# Reading a nanobody interface, mutation by mutation

The target is a helix-turn-helix protein from Eubacteriales: MTREEKAKKLAKLLEYERLKRGMTQQEFSELLGIPRSSVTSYLLGNTLPGAKKIKIISQKLNLDIPKLLIE

The starting nanobody is: QVQLVESGGGLVQPGGSLRLSCAASGFLSDFTSVGWYRQAPGKQRELVARFTRTGLKYYADSVKGRFTISGDNAKNTVYLQMNSLKPEDTAVYYCNAEDVGPGGSGEEYLYWGQGTQVTVSS

Predicted complex (target, then binder):
Amino acid sequence: MTREEKAKKLAKLLEYERLKRGMTQQEFSELLGIPRSSVTSYLLGNTLPGAKKIKIISQKLNLDIPKLLIE
Amino acid sequence: QVQLVESGGGLVQPGGSLRLSCAASGFLSDFTSVGWYRQAPGKQRELVARFTRTGLKYYADSVKGRFTISGDNAKNTVYLQMNSLKPEDTAVYYCNAEDVGPGGSGEEYLYWGQGTQVTVSS
């Protein structure tokens, strides 16, 4: 799976989790503890967070994001 | 500023269908997502369906399998096809759009339509 394909897959996963929680992008960024502009870039599929940020996001959402990206 | 105009609401019998439209005054592709909320008398507004720029279509559990969201970029319009309608679907339905400016760098703006009434009664 290419980096671009991972970024698009993560974007859909994060958007699903945001919408399930009924959150704006700003509220979602506050949940994750990541600047809103960075989270927006992830939600658009434009950038892929590094491994450290993926771990933080996994912990905040209580999901195994590395495993979900493989499926 | 962006204006959203809903249409297609009305009175329908249980089991019937309606198609809601939301026409945007700007380009539909400029939004990060567009979708539908509803609010029934005495209840809080709830998300019904949302269509994101990345192609995700999200549905509330109460409408999955009955409602379908779609978009037409050429007409700057988002649709909600509502099938197998129930009395519990009675509400004012609001179109909503998310805009974060060019490349996502701007402030997050949420635009709301004025709503269209859907009534499902026997």
């Amino acid at each position: 799976m290419t980096r671009e394909e991972k970024a698009k897959k993560l974007a859909k996963l994060l958007e699903y989790e945001r919408l399930k929680r009924g959150m704006t992008q700003q509220e979602f960024s506050e949940l994750l503890g990541i600047p809103r502009s960075s989270v927006t870039s992830y939600l658009l599929g434009n950038t892929l967070p590094g491994a450290k940020k993926i771990k933080i996001i996994s912990q905040k959402l209580n999901l195994d994001i590395p495993k979900l990206l493989i499926e | 500023q962006v204006q959203l105009v809903e249409s297609g609401g009305g009175l329908v019998q249980p089991g019937g269908s309606l198609r809601l439209s939301c026409a945007a005054s700007g380009f539909l592709s400029d939004f990060t997502s567009v979708g539908w909320y509803r609010q029934a008398p005495g209840k809080q507004r709830e998300l019904v369906a949302r269509f994101t720029r990345t192609g995700l279509k999200y549905y509330a559990d109460s409408v999955k399998g009955r409602f379908t969201i779609s978009g037409d970029n050429a007409k700057n319009t988002v649709y909600l096809q509502m099938n197998s309608l129930k009395p519990e679907d009675t509400a004012v339905y609001y179109c909503n759009a998310e805009d974060v400016g060019p490349g996502g760098s701007g402030e997050e703006y949420l635009y709301w339509g004025q709503g269209t009434q859907v009534t499902v009664s026997s």

The site runs along the target's helix from K12 to R21, through the G22–T24 loop to Q25–E27, and includes R36, L43 and L44. Numbering is sequential along each chain, not an antibody scheme, and all mutations are in the nanobody. Every structure and effect described here comes from a computer model rather than a measurement.

## R50K/Y58E/G104L

In CDR2, R50 touches target L19 and Y58 covers target Y16, L19 and K20, while CDR3's G104 backbone hydrogen-bonds to target R36. What happens when all three change? Predicted affinity decreases sharply, with no reliable pose, so the start remains the working design. Glutamate may cover that largely nonpolar patch poorly.

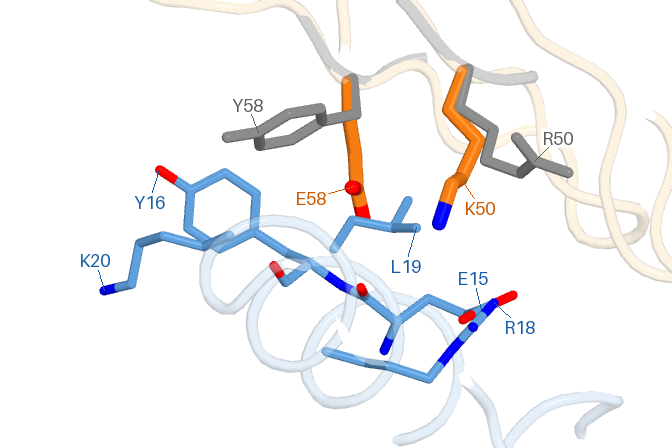
Y58E and R50K overlaid on the earlier pose near target Y16, L19 and K20, with old side chains gray, new ones orange and target residues blue. Throughout, dashed lines are the polar contacts of just the one model drawn; the text counts only contacts that most of the models share.

## L56E/Y58Q

CDR2's L56 lies against target E15 and Y16. Can it and Y58 turn polar? Predicted affinity is far lower, and the model cannot place the nanobody confidently. Lost hydrophobic contact and repulsion from target E15 are plausible causes.

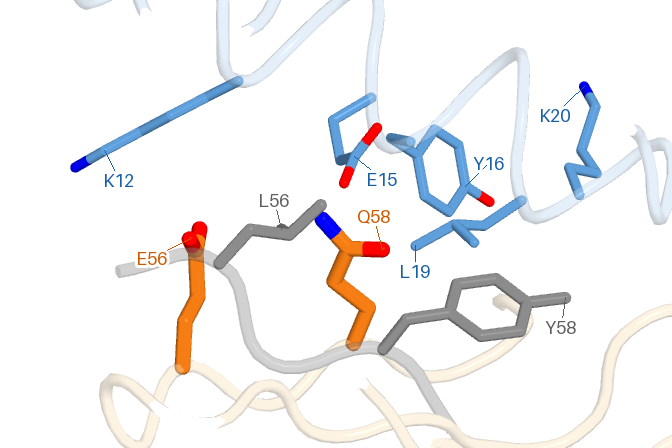
Y58Q and L56E near target E15, Y16 and L19.

## T32I/S33E/Y58I

In CDR1, T32 hydrogen-bonds to target Q25 and touches L44, while S33 grazes target R18. How do they fare when replaced along with Y58? Predicted affinity decreases steeply, leaving the pose uncertain. Isoleucine is hydrophobic but may lack the breadth of Y58's ring.

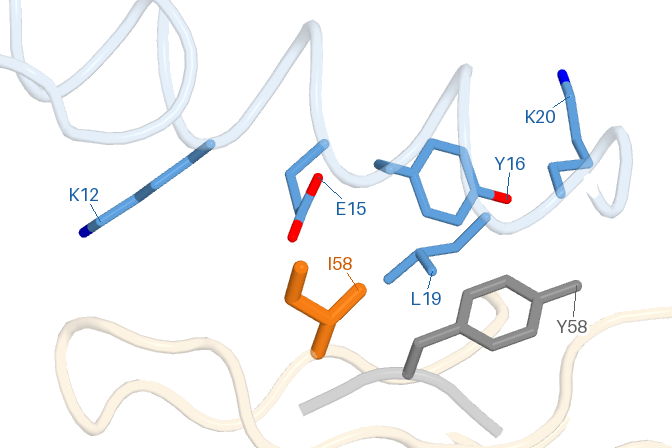
Y58I near target Y16, L19 and K20.

## L56M/S105E/E108T

In CDR3, S105 brushes target R36, and E108 hydrogen-bonds to the backbone of target Q25 and Q26. What if the acid moves to 105 while L56 lengthens? Predicted affinity is much lower, and no dependable pose emerges. Threonine may be too short to reach that backbone.

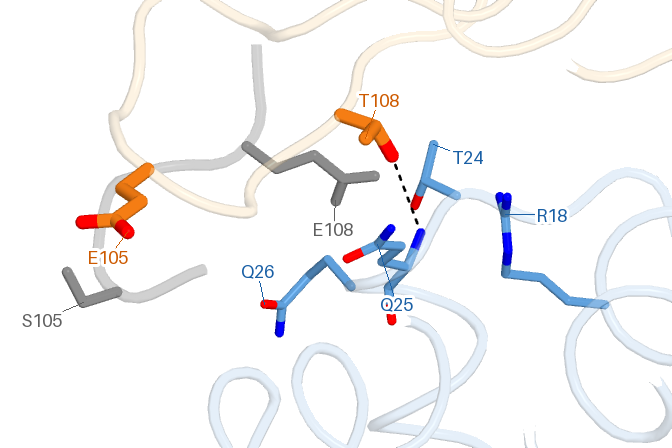
E108T and S105E near target T24, Q25 and Q26.

## T52S/L56V/K57T

T52 and L56 both touch target E15, while K57 has no steady partner. What do smaller CDR2 side chains do? Predicted affinity increases greatly, and this becomes the working design.

S52 hydrogen-bonds to target E15, V56 contacts target K12, E15, Y16 and L19, and T57 skims target Y16. E108 gains a hydrogen bond to target T24 and a salt bridge to R36, although T32 loses its bond to target Q25, and T32 and T54 loosen from target L44. Less bulk may let CDR2 sit closer to the helix.

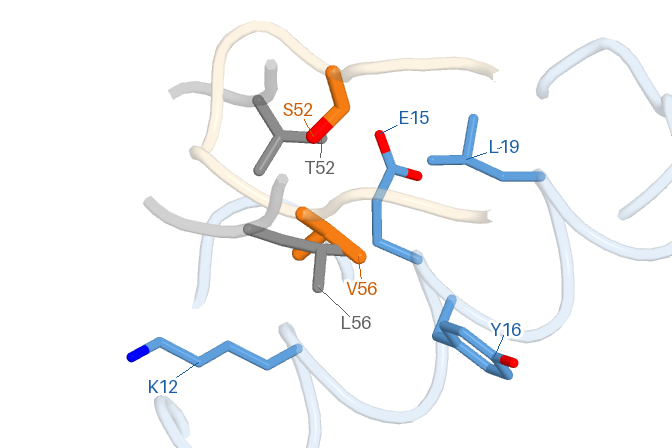
L56V and T52S near target K12, E15, Y16 and L19.

## Y58W/L110R

Y58 spans target Y16, L19 and K20, whereas CDR3's L110 makes no lasting contact. What follows from a larger ring and a positive charge? Predicted affinity is higher, and both mutations join the working design.

W58 covers the same patch. R110 forms a salt bridge with target E27 and hydrogen-bonds to the backbone of target G22. Framework L47 now touches that glycine, and R50 bonds to target R18's backbone despite their like charges. Either mutation, or both, could explain the gain.

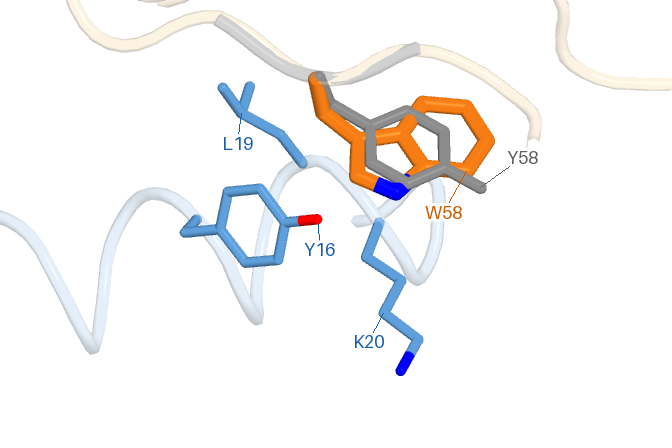
Y58W near target Y16, L19 and K20.

## S52G/R110N

S52 bonds to target E15, and R110 to target G22 and E27. How do shorter residues serve? Predicted affinity decreases sharply, without a credible pose. Glycine has no hydroxyl and asparagine no charge, so two polar anchors are probably lost.

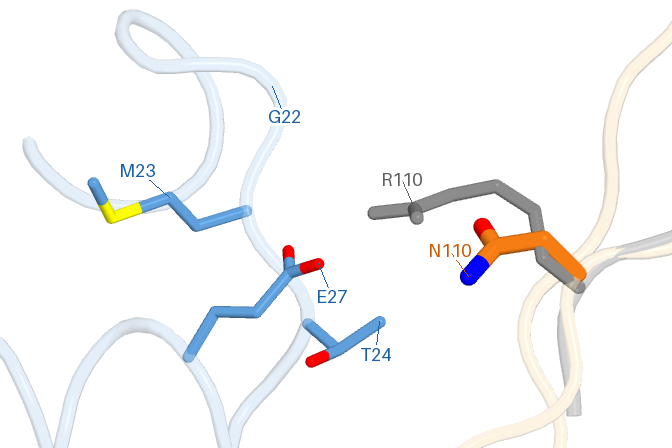
R110N overlaid on the earlier pose near target G22 and E27.

## F51Y/S52L/G106S

F51 grazes target L19, S52 bonds to target E15, and G106's backbone bonds to target R36. What does added bulk do? Predicted affinity is far lower. The pose shifts, Y51 makes no steady contact, and both hydrogen bonds disappear. Framework Y37 gains a bond to target L19's backbone, apparently too little to compensate.

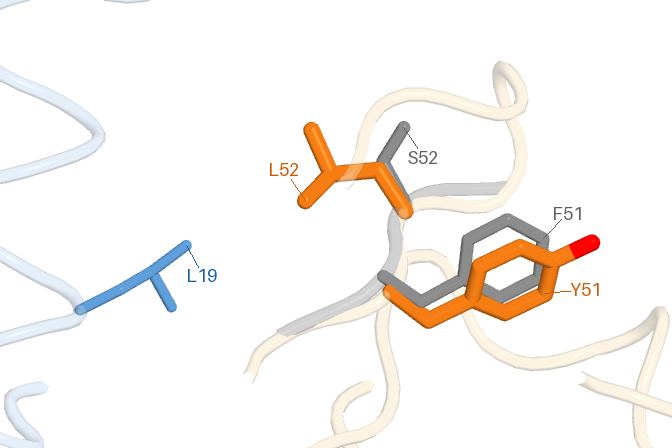
S52L and F51Y near target L19, with the old binder overlaid on the new pose.

## S33L/T54P/G106N

S33 lightly contacts target R18 and L19, T54 brushes target E15, L43 and L44, and G106 holds target R36. How much do these small residues matter? Predicted affinity decreases heavily, and the placement is unreliable. Leucine may crowd the interface, or proline may distort CDR2.

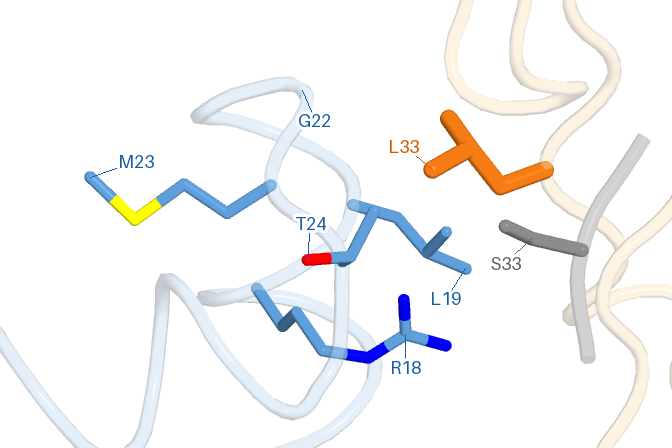
S33L near target R18 and L19.

## S33K/T57A

S33 borders target R18, and T57 skims target Y16 and L19. What comes of lysine and alanine here? Predicted affinity is much lower, with no trustworthy pose. A long, positive side chain beside target R18 could bring both crowding and repulsion.

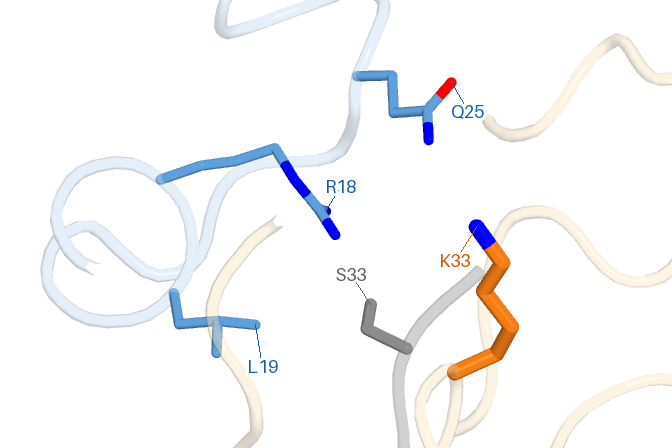
S33K overlaid on the earlier pose near target R18, L19 and Q25.

## D30S/W58Y/R110D

CDR1's D30 has no steady partner, W58 covers the target's Y16 patch, and R110 pairs with target E27. What if tyrosine returns and 110 reverses charge? Predicted affinity decreases steeply. Y58 keeps the patch, but neither S30 nor D110 engages the target. Repulsion from target E27 is a likely contributor.

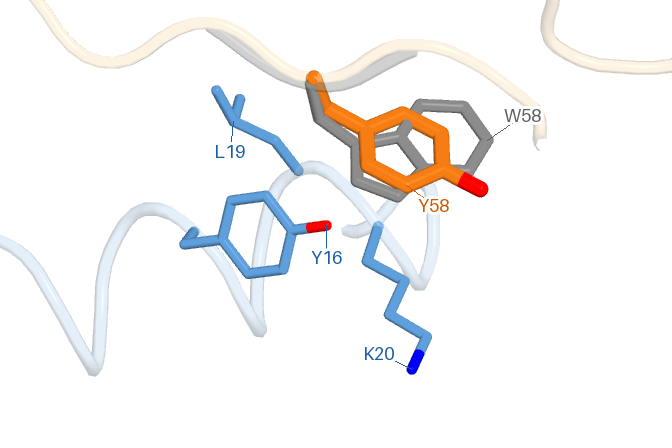
W58Y near target Y16, L19 and K20.

## T32Y/T57Y/E98H

T32's backbone now bonds to target R18, CDR3's E98 forms a salt bridge with that arginine, and T57 skims target Y16. How do three rings fare? Predicted affinity is lower. Y32 still touches target Q25, H98 touches target T24, and Y57 stays peripheral. Both links to target R18 vanish, as does R50's, which may explain the decrease.

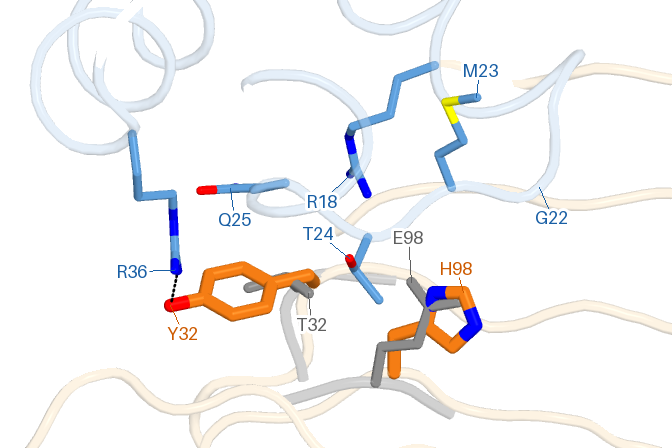
T32Y and E98H near target R18, T24 and Q25.

## S52W/T57D

S52 sits by target E15 and L19, and T57 by target Y16. What do a large ring and an acid bring? Predicted affinity is far lower, and the model settles on no clear pose. Tryptophan probably overfills serine's space.

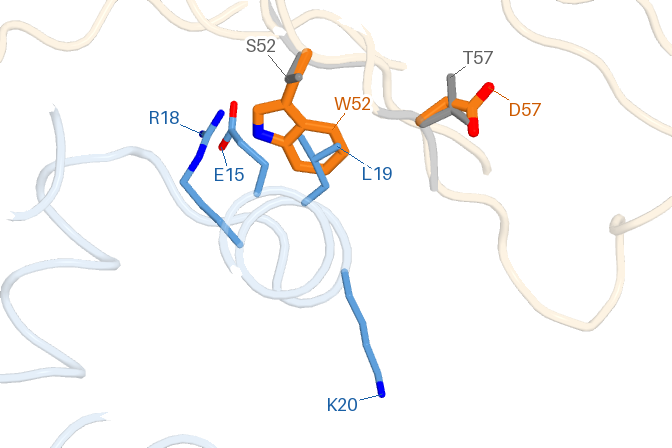
S52W and T57D overlaid on the earlier pose near target E15 and L19.

## S33F/F51W/V100A

S33 and F51 graze target L19, and CDR3's V100 grazes target R36. Can such light contacts be reshaped? Predicted affinity decreases sharply, with the pose unresolved. The old contacts explain little, though the larger rings may not fit.

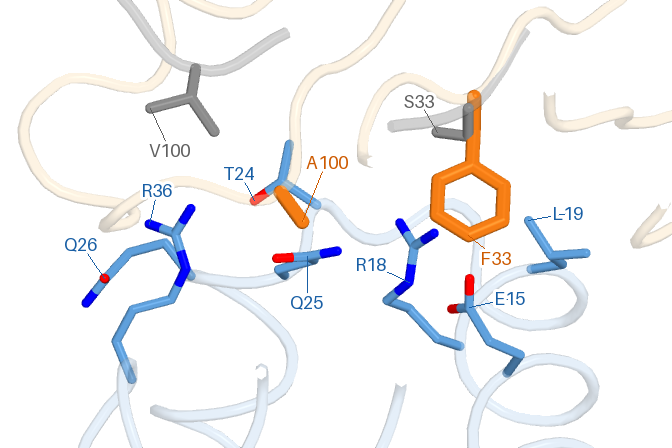
S33F and V100A overlaid on the earlier pose near target R18, L19 and R36.

## S33T/R50K/S52I

R50 hydrogen-bonds to the backbone of target R18 and L19, with S33 near both and S52 bonded to target E15. What do modest size changes do? Predicted affinity is much lower, and the pose is doubtful. Lysine may not reproduce arginine's bonding geometry, and isoleucine has no hydroxyl.

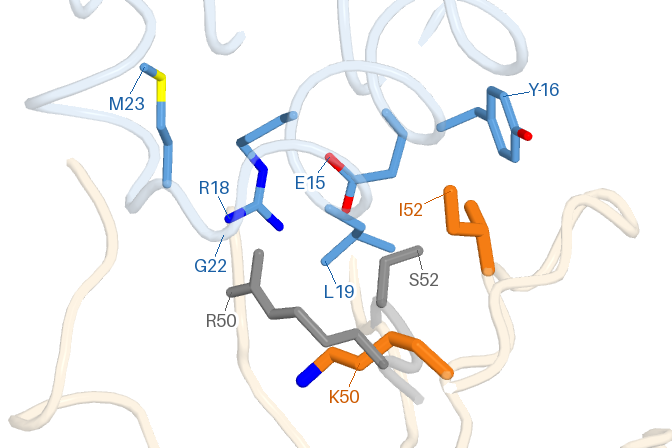
R50K and S52I near target E15, R18 and L19.

## R50F/W58Y

R50 and W58 both contact target L19. How does that leucine take to phenylalanine and tyrosine? Predicted affinity decreases. Y58 retains its contacts, but F50 only brushes target L19 and cannot replace arginine's hydrogen bonds, suggesting that 50 needs a donor.

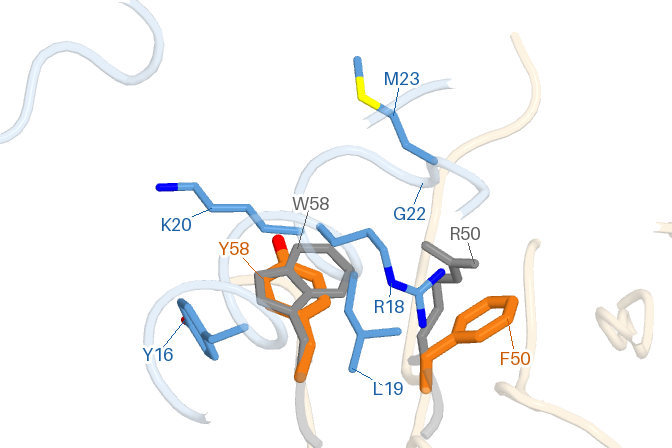
W58Y and R50F near target Y16, R18, L19 and K20.

## T32D/E108H/R110K

T32 bonds to target R18, E108 to target T24, Q25, Q26 and R36, and R110 to target G22 and E27. Can other polar residues stand in? Predicted affinity is lower. K110 preserves the salt bridge but loses the backbone bond, H108 merely rests against target T24 and Q25, and D32 makes only glancing contact. The missing bonds probably account for the decrease.

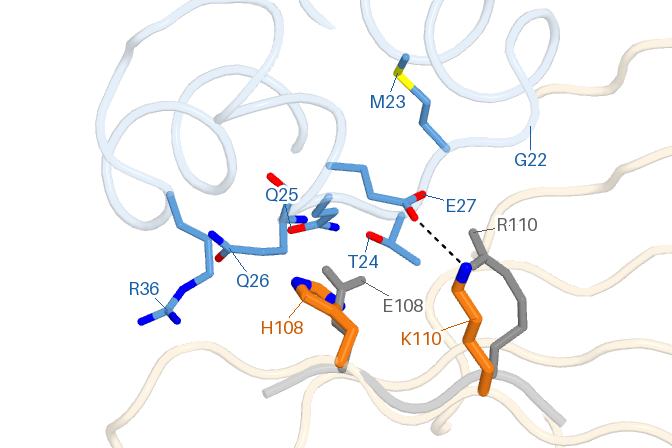
E108H and R110K near target G22, T24, Q25 and E27.

## F51T/T54S/E108P

F51 and T54 lightly touch target L19 and E15 respectively, while E108 bonds to target T24–Q26 and R36. What happens with two smaller residues and a proline? Predicted affinity decreases heavily. T51 and S54 remain marginal. P108 touches target T24 and Q26 but keeps none of glutamate's bonds, a likely cause.

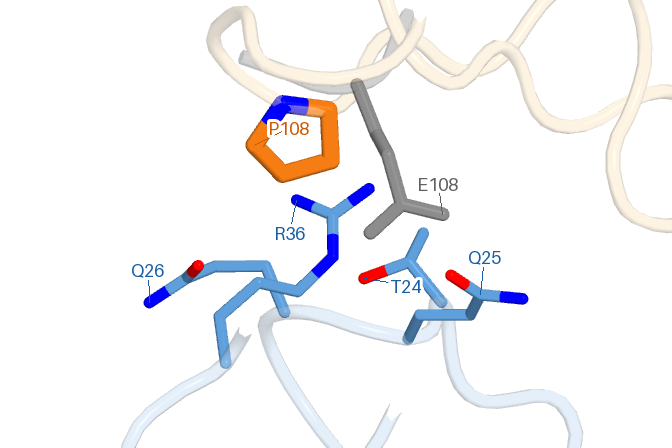
E108P near target T24, Q25, Q26 and R36.

## V56S/W58Y/G106N

V56 and W58 share target Y16 and L19, and G106 bonds to target R36. What if all three become more polar? Predicted affinity is far lower. N106 and Y58 keep their positions' contacts, but S56 touches only target E15, pointing to lost hydrophobic coverage.

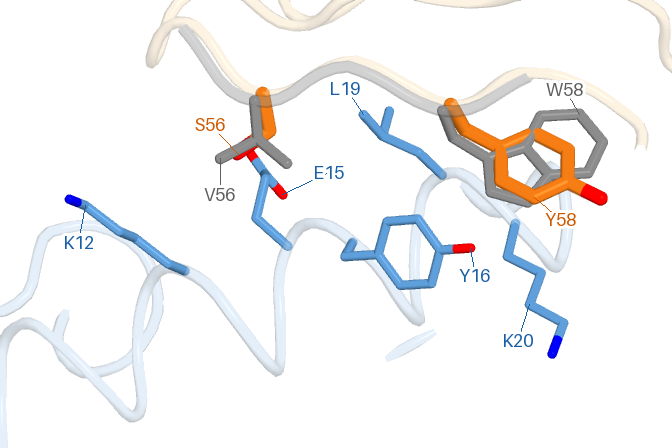
V56S and W58Y near target K12, E15, Y16 and L19.

## What this target wants

The best design carries T52S/L56V/K57T/Y58W/L110R, with a confidently modelled interface and much higher predicted affinity than the start: QVQLVESGGGLVQPGGSLRLSCAASGFLSDFTSVGWYRQAPGKQRELVARFSRTGVTWYADSVKGRFTISGDNAKNTVYLQMNSLKPEDTAVYYCNAEDVGPGGSGEEYRYWGQGTQVTVSS

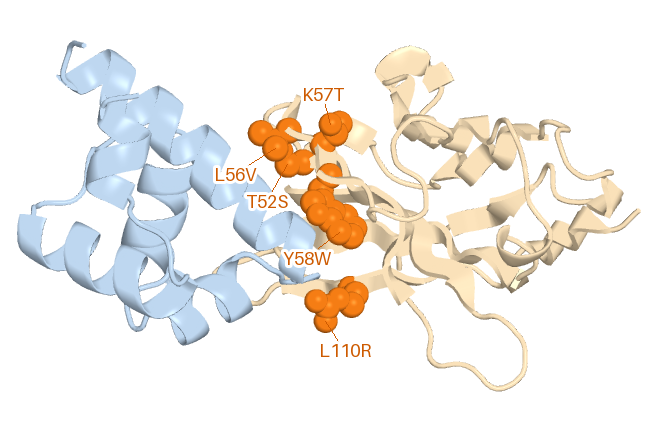
The final complex, with the target pale blue, the nanobody pale orange and the changed side chains as orange spheres.

Every variant combines mutations, so preferences at single positions are inferences. Along the target's helix, the predictions favor a compact hydrophobic residue at nanobody position 56 and a broad aromatic at 58, covering target Y16 and L19. They also favor a small hydroxyl at 52 for target E15, and arginine at 50 for the backbone of target R18 and L19.

In CDR3, they favor complementary charges: E98 for target R18, E108 for target R36 and the T24–Q26 stretch, and R110 for target E27 and the G22 backbone. The backbones of T32 and G106 add hydrogen bonds to target R18 and R36.

The predictions argue against added bulk at 33 or 52, polar residues at 56, a nonaromatic residue at 58, and losing the charges at 50, 98, 108 or 110.